Minibinder swaps against a fimbrin calponin-homology domain

A helical tryptophan stands out at this site, with an arginine one turn along and a glycine-containing loop nearby. The target is a calponin-homology domain of fimbrin, an actin-bundling protein, from Schizosaccharomyces pombe.

Target sequence: EREARVFTLWLNSLDVTPSIHDFFNNLRDGLILLQAYDKITPNTVNWKKVNKAPASGDEMMRFKAVENCNYAVDLGKNQGFSLVGIQGADITDGSRTLTLALVWQMMRMNI

Starting binder, 83 residues: SKKRMARKKLNVLKGIAEQIKQQADDEDAAALQKLIDRIDELYDESDTDDPDKIAELNREAMDVIRALQAVDASVQRKRAAAQ

A model of the two together, with the target as the first chain:
């Protein structure tokens, strides 16, 4: 999607793992967002709180993905982002507007 | 609900627009104010149960995102030039 292209390039420039090839789907489990916070400002993320990718390679269970995204949203709120009413589920469920809005504010913070 | 989600999206975009405006010169601030006024119009229109209207609002919100991104790029370019 054209609106997400700049954010995809920016996130990939931070050396997040895995690299993003499908912006809205690749962000659903919160792991890339949390990595981005740590790349922008080291030690922002308490990784003990983060649900890890399944060793099986399977998709993360939804409730674990929601927990990670709630943490990513909370970190954004602490930075002063405009996120009133946003929940981690909005990101896990692939809301285009709200996912774009979160990453946009992360990119603006880094500038 | 779909109405509540549309309003949540519009509130977030308005907050972003207001943050960009704080960094903008007079020209870009005027453009941002027009977009803020548009967001307020869409917010008023979101008080509906008509699914076709809600779908239209989601498309218009994406148009607003594109417009805000263009103005934000202008604002950031001008700030970098002033450094």
């Amino acid at each position: 999607e054209r609106e997400a292209r700049v954010f995809t390039l920016w996130l990939n420039s931070l050396d997040v793992t895995p690299s993003i090839h499908d912006f809205f789907n690749n962000l659903r489990d919160g792991l890339i967002l949390l990595q981005a916070y740590d790349k922008i400002t080291p030690n922002t993320v308490n990784w003990k709180k983060v649900n890890k990718a399944p060793a099986s390679g399977d998709e993360m269970m939804r409730f674990k993905a929601v927990e990670n995204c709630n943490y990513a949203v909370d970190l954004g709120k602490n930075q002063g982002f405009s996120l009133v009413g946003i929940q981690g589920a909005d990101i896990t469920d692939g809301s285009r507007t709200l996912t774009l809005a979160l990453v946009w504010q992360m990119m603006r913070m880094n500038i | 609900s779909k109405k509540r989600m549309a309003r949540k999206k519009l509130n977030v975009l308005k907050g972003i627009a207001e943050q960009i405006k704080q960094q903008a010169d007079d020209e870009d601030a005027a453009a941002l104010q027009k977009l803020i006024d548009r967001i307020d119009e869409l917010y008023d229109e979101s008080d509906t149960d008509d699914p076709d209207k809600i779908a239209e609002l989601n498309r218009e919100a994406m148009d607003v995102i594109r417009a805000l991104q263009a103005v934000d790029a202008s604002v950031q370019r001008k700030r970098a030039a002033a450094q």

All structures and changes in binding here are computed, not measured. The binder's first helix lies against the target loop around Gly85 and the target helix carrying Thr97, Leu98 and Ala101, while its third helix meets target Glu3, Trp104 and Arg108. Each candidate is built from and compared with the reference, the best design so far.

1. What happens to predicted binding with Lys8Met, Val12Tyr and Gln69Lys is that it drops sharply. In the reference, binder Lys8 hydrogen-bonds to the target's Gly85 backbone and pairs with Asp90, Val12 rests against target Ile86 and Leu98, and Gln69 lies on target Trp104. The candidate has no reliable pose, so crowding by the tyrosine is only a guess.

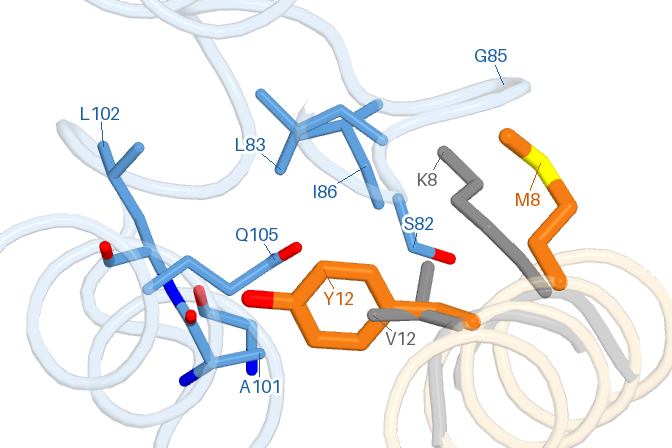
Val12Tyr and Lys8Met laid onto the reference pose near Gly85, Ile86 and Leu98, with old side chains gray, new ones orange and target residues blue. These views use one predicted model apiece and draw its polar contacts as dashes; the text follows the consensus of the predictions, so the two can differ.

2. Binding-wise, the Lys8Glu and Ile20Leu candidate is predicted to be badly impaired, and it cannot be placed with confidence. Binder Ile20 only grazes target Trp104 and Arg108, whereas Lys8 forms a salt bridge with target Asp90. Reversing that charge is the likelier cause, though it is not isolated.

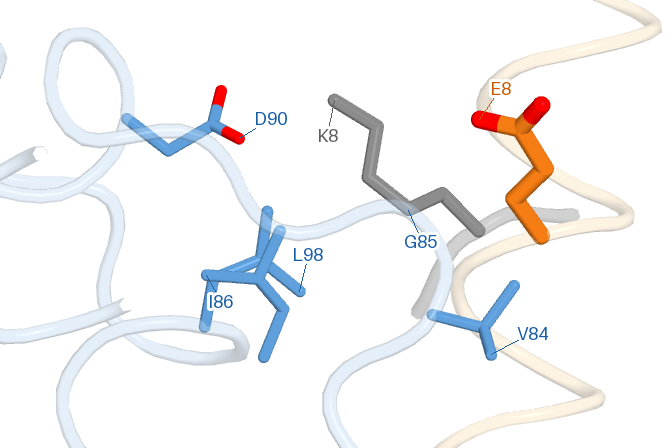
Lys8Glu beside target Gly85, Asp90 and Leu98.

3. Flagging Met5Glu with Ala73Glu: predicted to be tighter than the reference. The contacts do not explain why. Binder Met5 brushes target Asp90 and Leu98, and Glu5 puts a like charge near that aspartate. Binder position 73 has no lasting contact before or after. Both swaps carry forward.

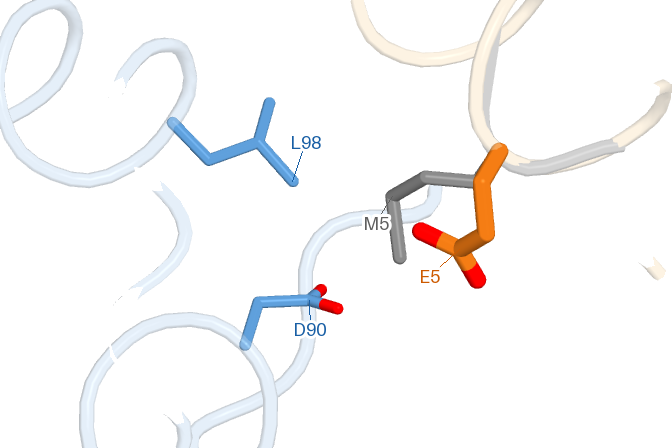
Met5Glu near target Asp90 and Leu98.

4. The Leu13Ile and Ile65Arg candidate is expected to bind far less tightly than the reference. Binder Leu13 and Ile65 meet target Thr97 from the first and third helices. No dependable pose emerges after the swaps, but a charged arginine plausibly suits this largely nonpolar patch poorly.

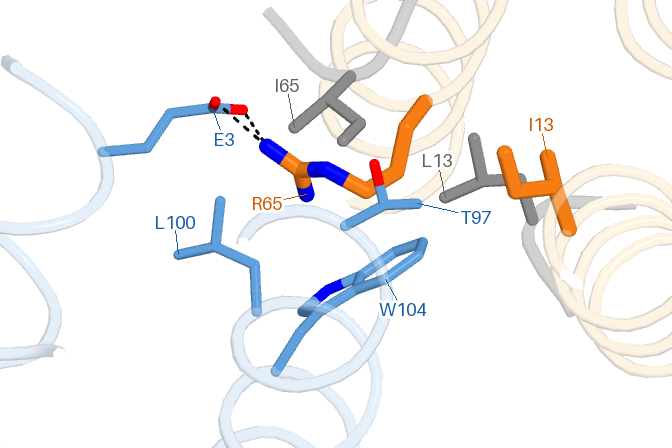
Ile65Arg and Leu13Ile near target Thr97, Leu100 and Trp104.

5. Re: Ile16Phe, Ile20Thr and Ile65Tyr, modelled binding is much looser. In the reference, binder Ile16 fits against target Ala101, Trp104 and Gln105, Ile20 sits at the fringe, and Ile65 touches target Thr97. A ring at 16 may not fit, or the tyrosine hydroxyl may be costly to bury; the pose is too uncertain to tell.

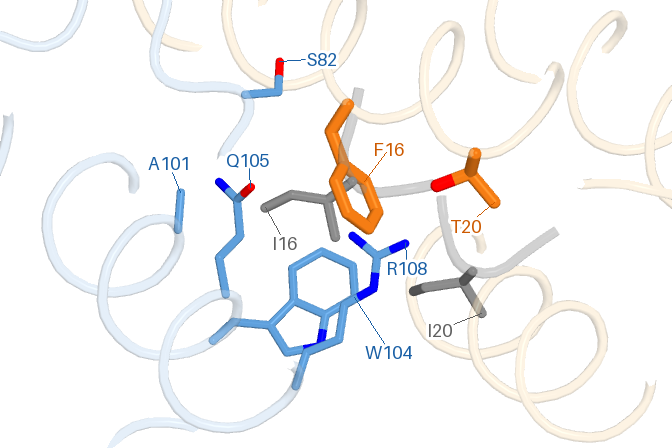
Ile16Phe and Ile20Thr near target Ala101, Trp104 and Arg108.

6. Here's the takeaway for Lys9Phe, Gln19Asn and Ile65Phe: predicted binding improves greatly. Binder Phe9 keeps the lysine's contacts with target Thr97 and Leu98 and adds Ala101. Position 65 leaves Thr97 to cover target Leu100, Ala101 and Trp104. Asn19 hydrogen-bonds to the target's Gly80 backbone, which the reference's Gln19 only skims. Binder Glu5 now bonds to target Ser95 and Thr97, clear of Asp90, while binder Val12 and Leu13 lose some packing. The rings probably bury the target's nonpolar helix face better, though no swap can be credited alone. All three carry forward.

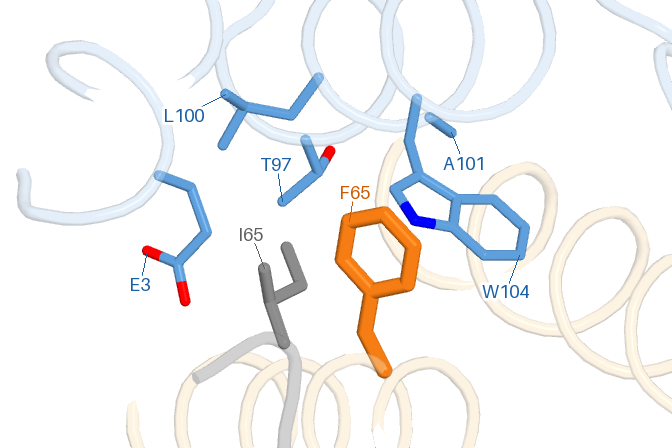
Ile65Phe with target Thr97, Leu100, Ala101 and Trp104.

7. With Glu5Lys, Lys8Arg and Asn11Thr, computed binding goes down steeply. Binder Lys5 loses the glutamate's hydrogen bonds to target Ser95 and Thr97. Arg8 retains target Gly85 and Asp90 but leaves Leu98, and position 11 stays marginal. Losing a good acceptor for the target's hydroxyls may account for much of the drop.

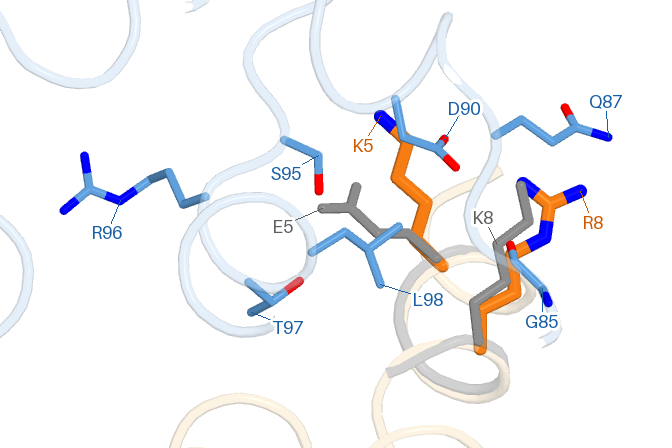
Lys8Arg and Glu5Lys near target Gly85, Asp90, Ser95 and Thr97.

8. Binding-wise, the Phe9Tyr and Met62Glu candidate is modelled as impaired. Binder Tyr9 holds target Thr97 and Leu98 but loses Ala101, and Glu62 gives up the methionine's contact with target Leu100. Both swaps add polarity against nonpolar surface, so either could be responsible.

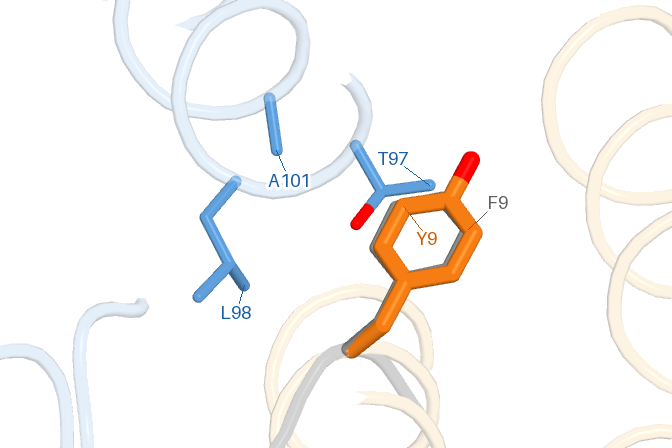
Phe9Tyr beside target Thr97, Leu98 and Ala101.

9. Flagging Lys8Trp, Val12Leu and Phe65Val: predicted to be far looser than the reference. No trustworthy pose results. Larger side chains at binder positions 8 and 12 may crowd the target loop at Ser82, Gly85 and Ile86, while valine is probably too short to span target Leu100, Ala101 and Trp104 as Phe65 does.

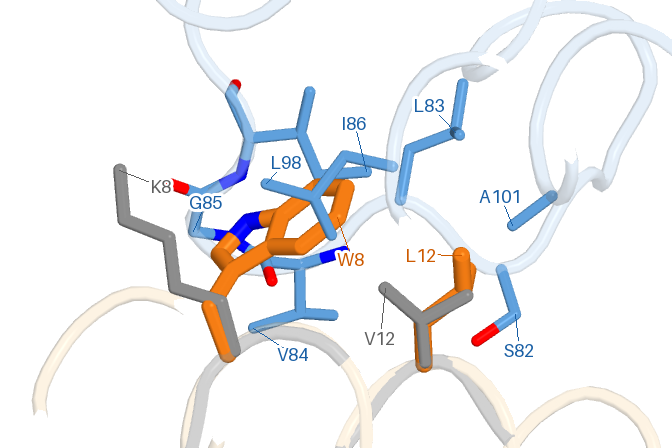
Lys8Trp and Val12Leu laid onto the reference pose near target Ser82, Gly85 and Ile86.

10. The Asn19Gln, Ile20Val and Gln69Met candidate is expected to bind about as tightly as the reference. Binder Gln19 preserves the bond to target Gly80, and Val20 remains peripheral. Met69 keeps target Trp104 and adds target Glu3, with no net benefit. These positions seem to tolerate such swaps, but none is kept.

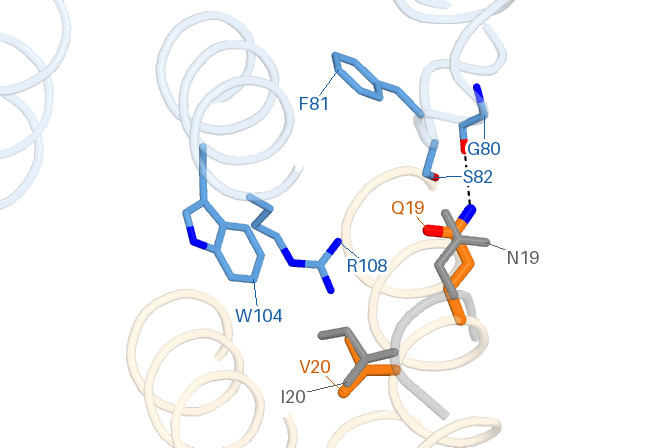
Asn19Gln and Ile20Val near target Gly80, Trp104 and Arg108.

11. Re: Val12Ser, Ile20Thr and Phe65Leu, predicted binding is looser. Binder Ser12 trades packing against target Ser82 and Ile86 for a hydrogen bond to the Ser82 backbone, and Thr20 gains one to target Arg108. Leu65 holds target Trp104 but loses Leu100 and Ala101. The new polar contacts apparently do not repay the lost packing.

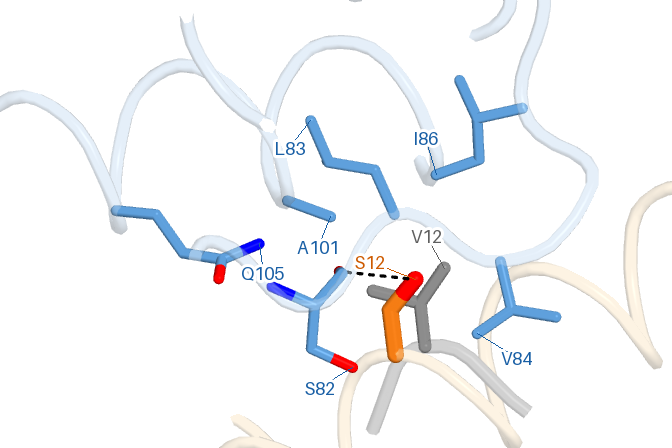
Val12Ser beside target Ser82 and Ile86.

12. The takeaway for Lys8Ser, Val12Ser and Gln69Trp is that computed binding holds steady. The serines bond to the target backbone at Gly85 and Ser82, and binder Arg4 takes over the salt bridge to target Asp90. Trp69 extends from target Trp104 to target Glu3, Val6, Phe7 and Met107. These gains may offset thinner packing along the binder's first helix. The reference stays.

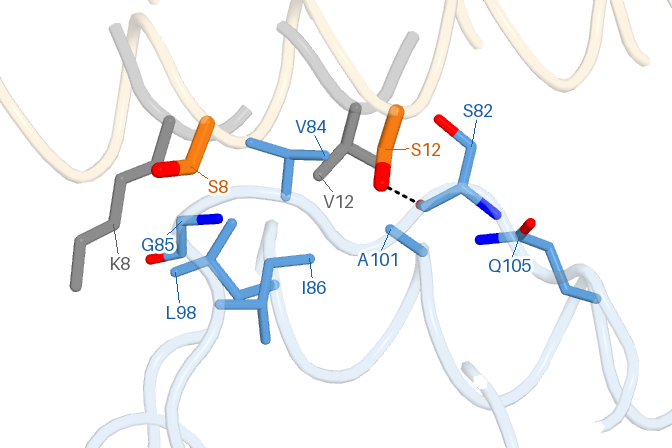
Val12Ser and Lys8Ser near target Ser82, Gly85 and Ile86.

13. What happens with Phe9Leu and Gly15Ala is that predicted binding falls a long way. Binder Leu9 keeps target Thr97 but loses Leu98 and Ala101. Ala15, like the glycine, hardly meets target Ser82, yet binder Val12 and Asn19 lose their hydrogen bonds to that loop. Either the missing ring or the added methyl could unseat the helix.

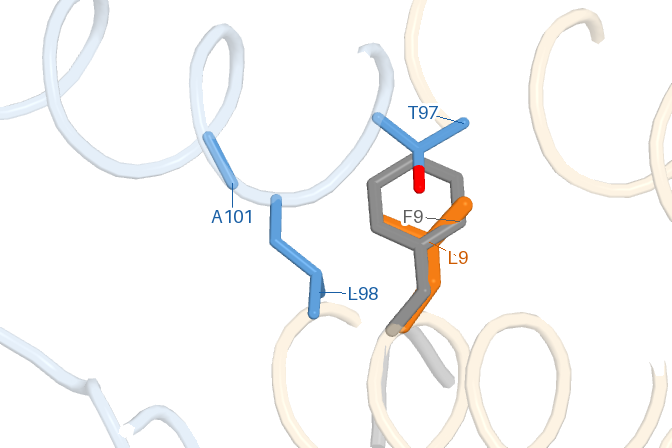
Phe9Leu near target Thr97, Leu98 and Ala101.

14. Binding-wise, Glu5Gln, Lys8Asn and Ile20Arg give a candidate predicted to be impaired. Binder Gln5 touches target Leu98 but no longer bonds to Ser95 or Thr97. Asn8 keeps target Gly85 as binder Arg4 picks up Asp90. Arg20 remains peripheral, though it brings positive charge toward target Arg108. The losses at position 5 again suggest a preference for glutamate.

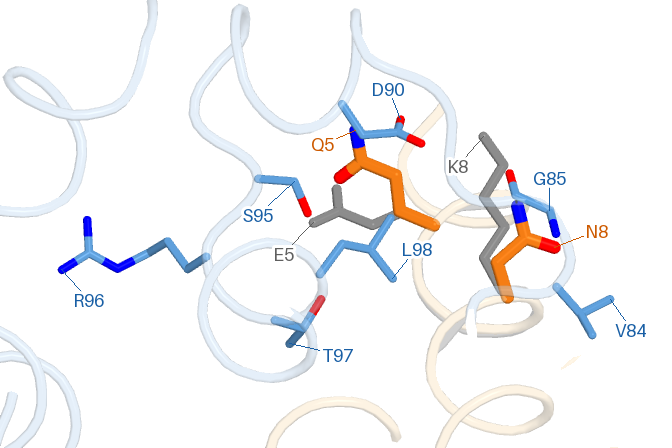
Lys8Asn and Glu5Gln near target Gly85, Asp90, Ser95 and Thr97.

15. Flagging Lys8Val with Ile20Asp: probably indistinguishable from the reference in modelled binding. Binder Val8 lies against target Gly85, Ile86 and Leu98, while binder Arg4 assumes the lysine's polar contacts. Asp20 gains a salt bridge to target Arg108, perhaps balancing lost hydrogen bonds to target Thr97 and Gly80. Neither swap is kept.

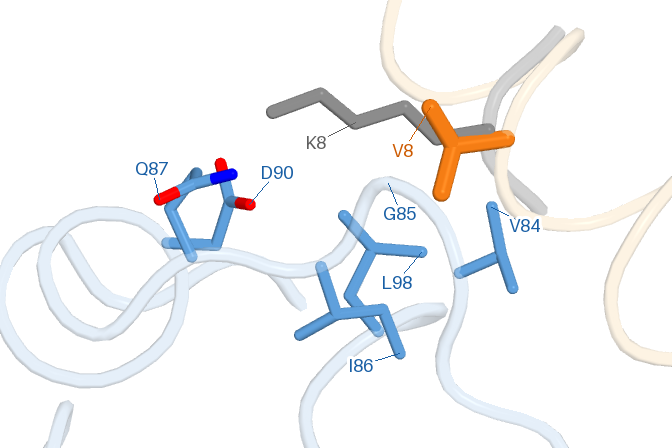
Lys8Val beside target Gly85, Ile86, Asp90 and Leu98.

16. The Phe65Gln and Asp72Phe candidate is predicted to bind much less tightly than the reference. Binder Gln65 retains target Trp104 but leaves Leu100 and Ala101. Phe72 still touches target Arg108 but loses the aspartate's salt bridge and its contact with Trp104. The third helix gives up both nonpolar coverage and a charge pair, and both may matter.

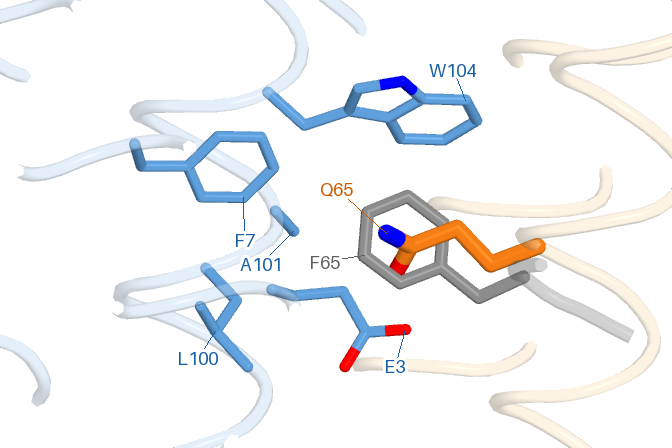
Phe65Gln near target Leu100, Ala101 and Trp104.

17. Re: Lys8Phe, Asn19Tyr and Ile20Asp, computed binding is far looser. Binder Phe8 lacks the lysine's polar bonds and spreads from the target loop to Leu98 and Ala101, both of which binder Phe9 loses, suggesting that the rings compete. Tyr19 drops the bond to target Gly80. Asp20 again pairs with target Arg108, without rescuing the candidate.

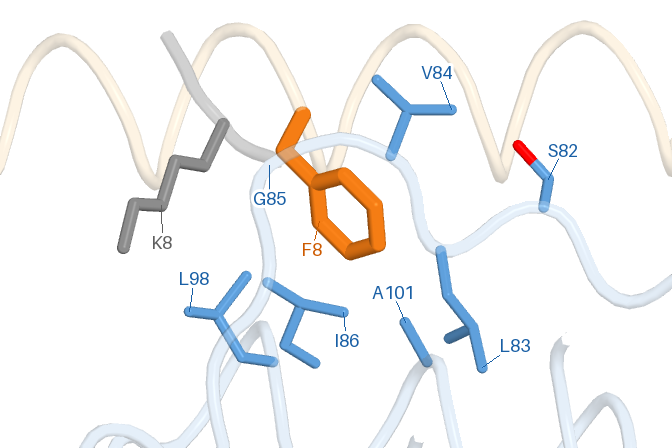
Lys8Phe among target Ser82, Ile86, Leu98 and Ala101.

18. Here's the takeaway for Glu5Lys, Phe9Val and Phe65Met: predicted binding deteriorates severely. Binder Met65 reaches the same target residues as the phenylalanine, but Lys5 finds no stable partner and Val9 loses target Ala101. That points toward the first helix, without showing that methionine is harmless.

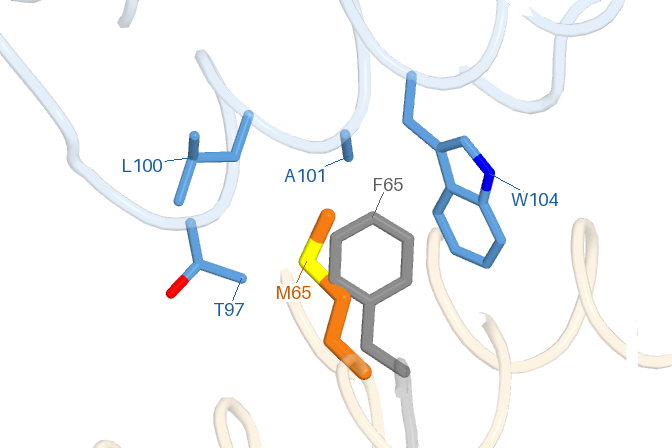
Phe65Met against target Leu100, Ala101 and Trp104.

The best design overall is candidate 6, predicted to bind far better than the start. It carries Met5Glu, Lys9Phe, Gln19Asn, Ile65Phe and Ala73Glu.

Final sequence: SKKREARKFLNVLKGIAENIKQQADDEDAAALQKLIDRIDELYDESDTDDPDKIAELNREAMDVFRALQAVDESVQRKRAAAQ

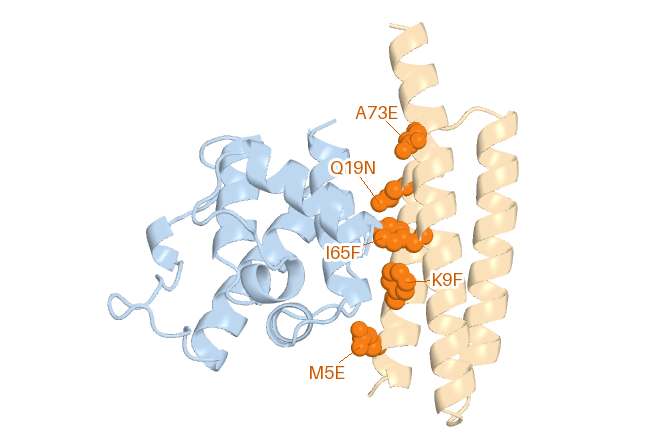
The final complex, with the target pale blue, the binder pale orange and side chains that differ from the start as orange spheres.

The predictions favor nonpolar coverage of the target helix from Thr97 to Trp104, edged by polar contacts. Because swaps always come in groups, preferences at single positions are inferences. Phenylalanines at binder positions 9 and 65 form the center, supported by compact Val12, Ile16 and Met62. Around them, the favored design has glutamate at 5 for target Ser95 and Thr97, an amide at 19 for the target's Gly80 backbone, Gln23 and Asp72 for target Arg108, and Arg66 for target Glu3.

Lysine at binder position 8 suits target Gly85 and Asp90, although serine and valine appear in comparable candidates where binder Arg4 supplies the salt bridge. Position 20 can take valine or aspartate, and position 69 methionine or tryptophan, in candidates with no predicted gain. The predictions argue against lysine at 5, glutamate or aromatic rings at 8, extra bulk at 12 or 16, and smaller or more polar replacements for either phenylalanine.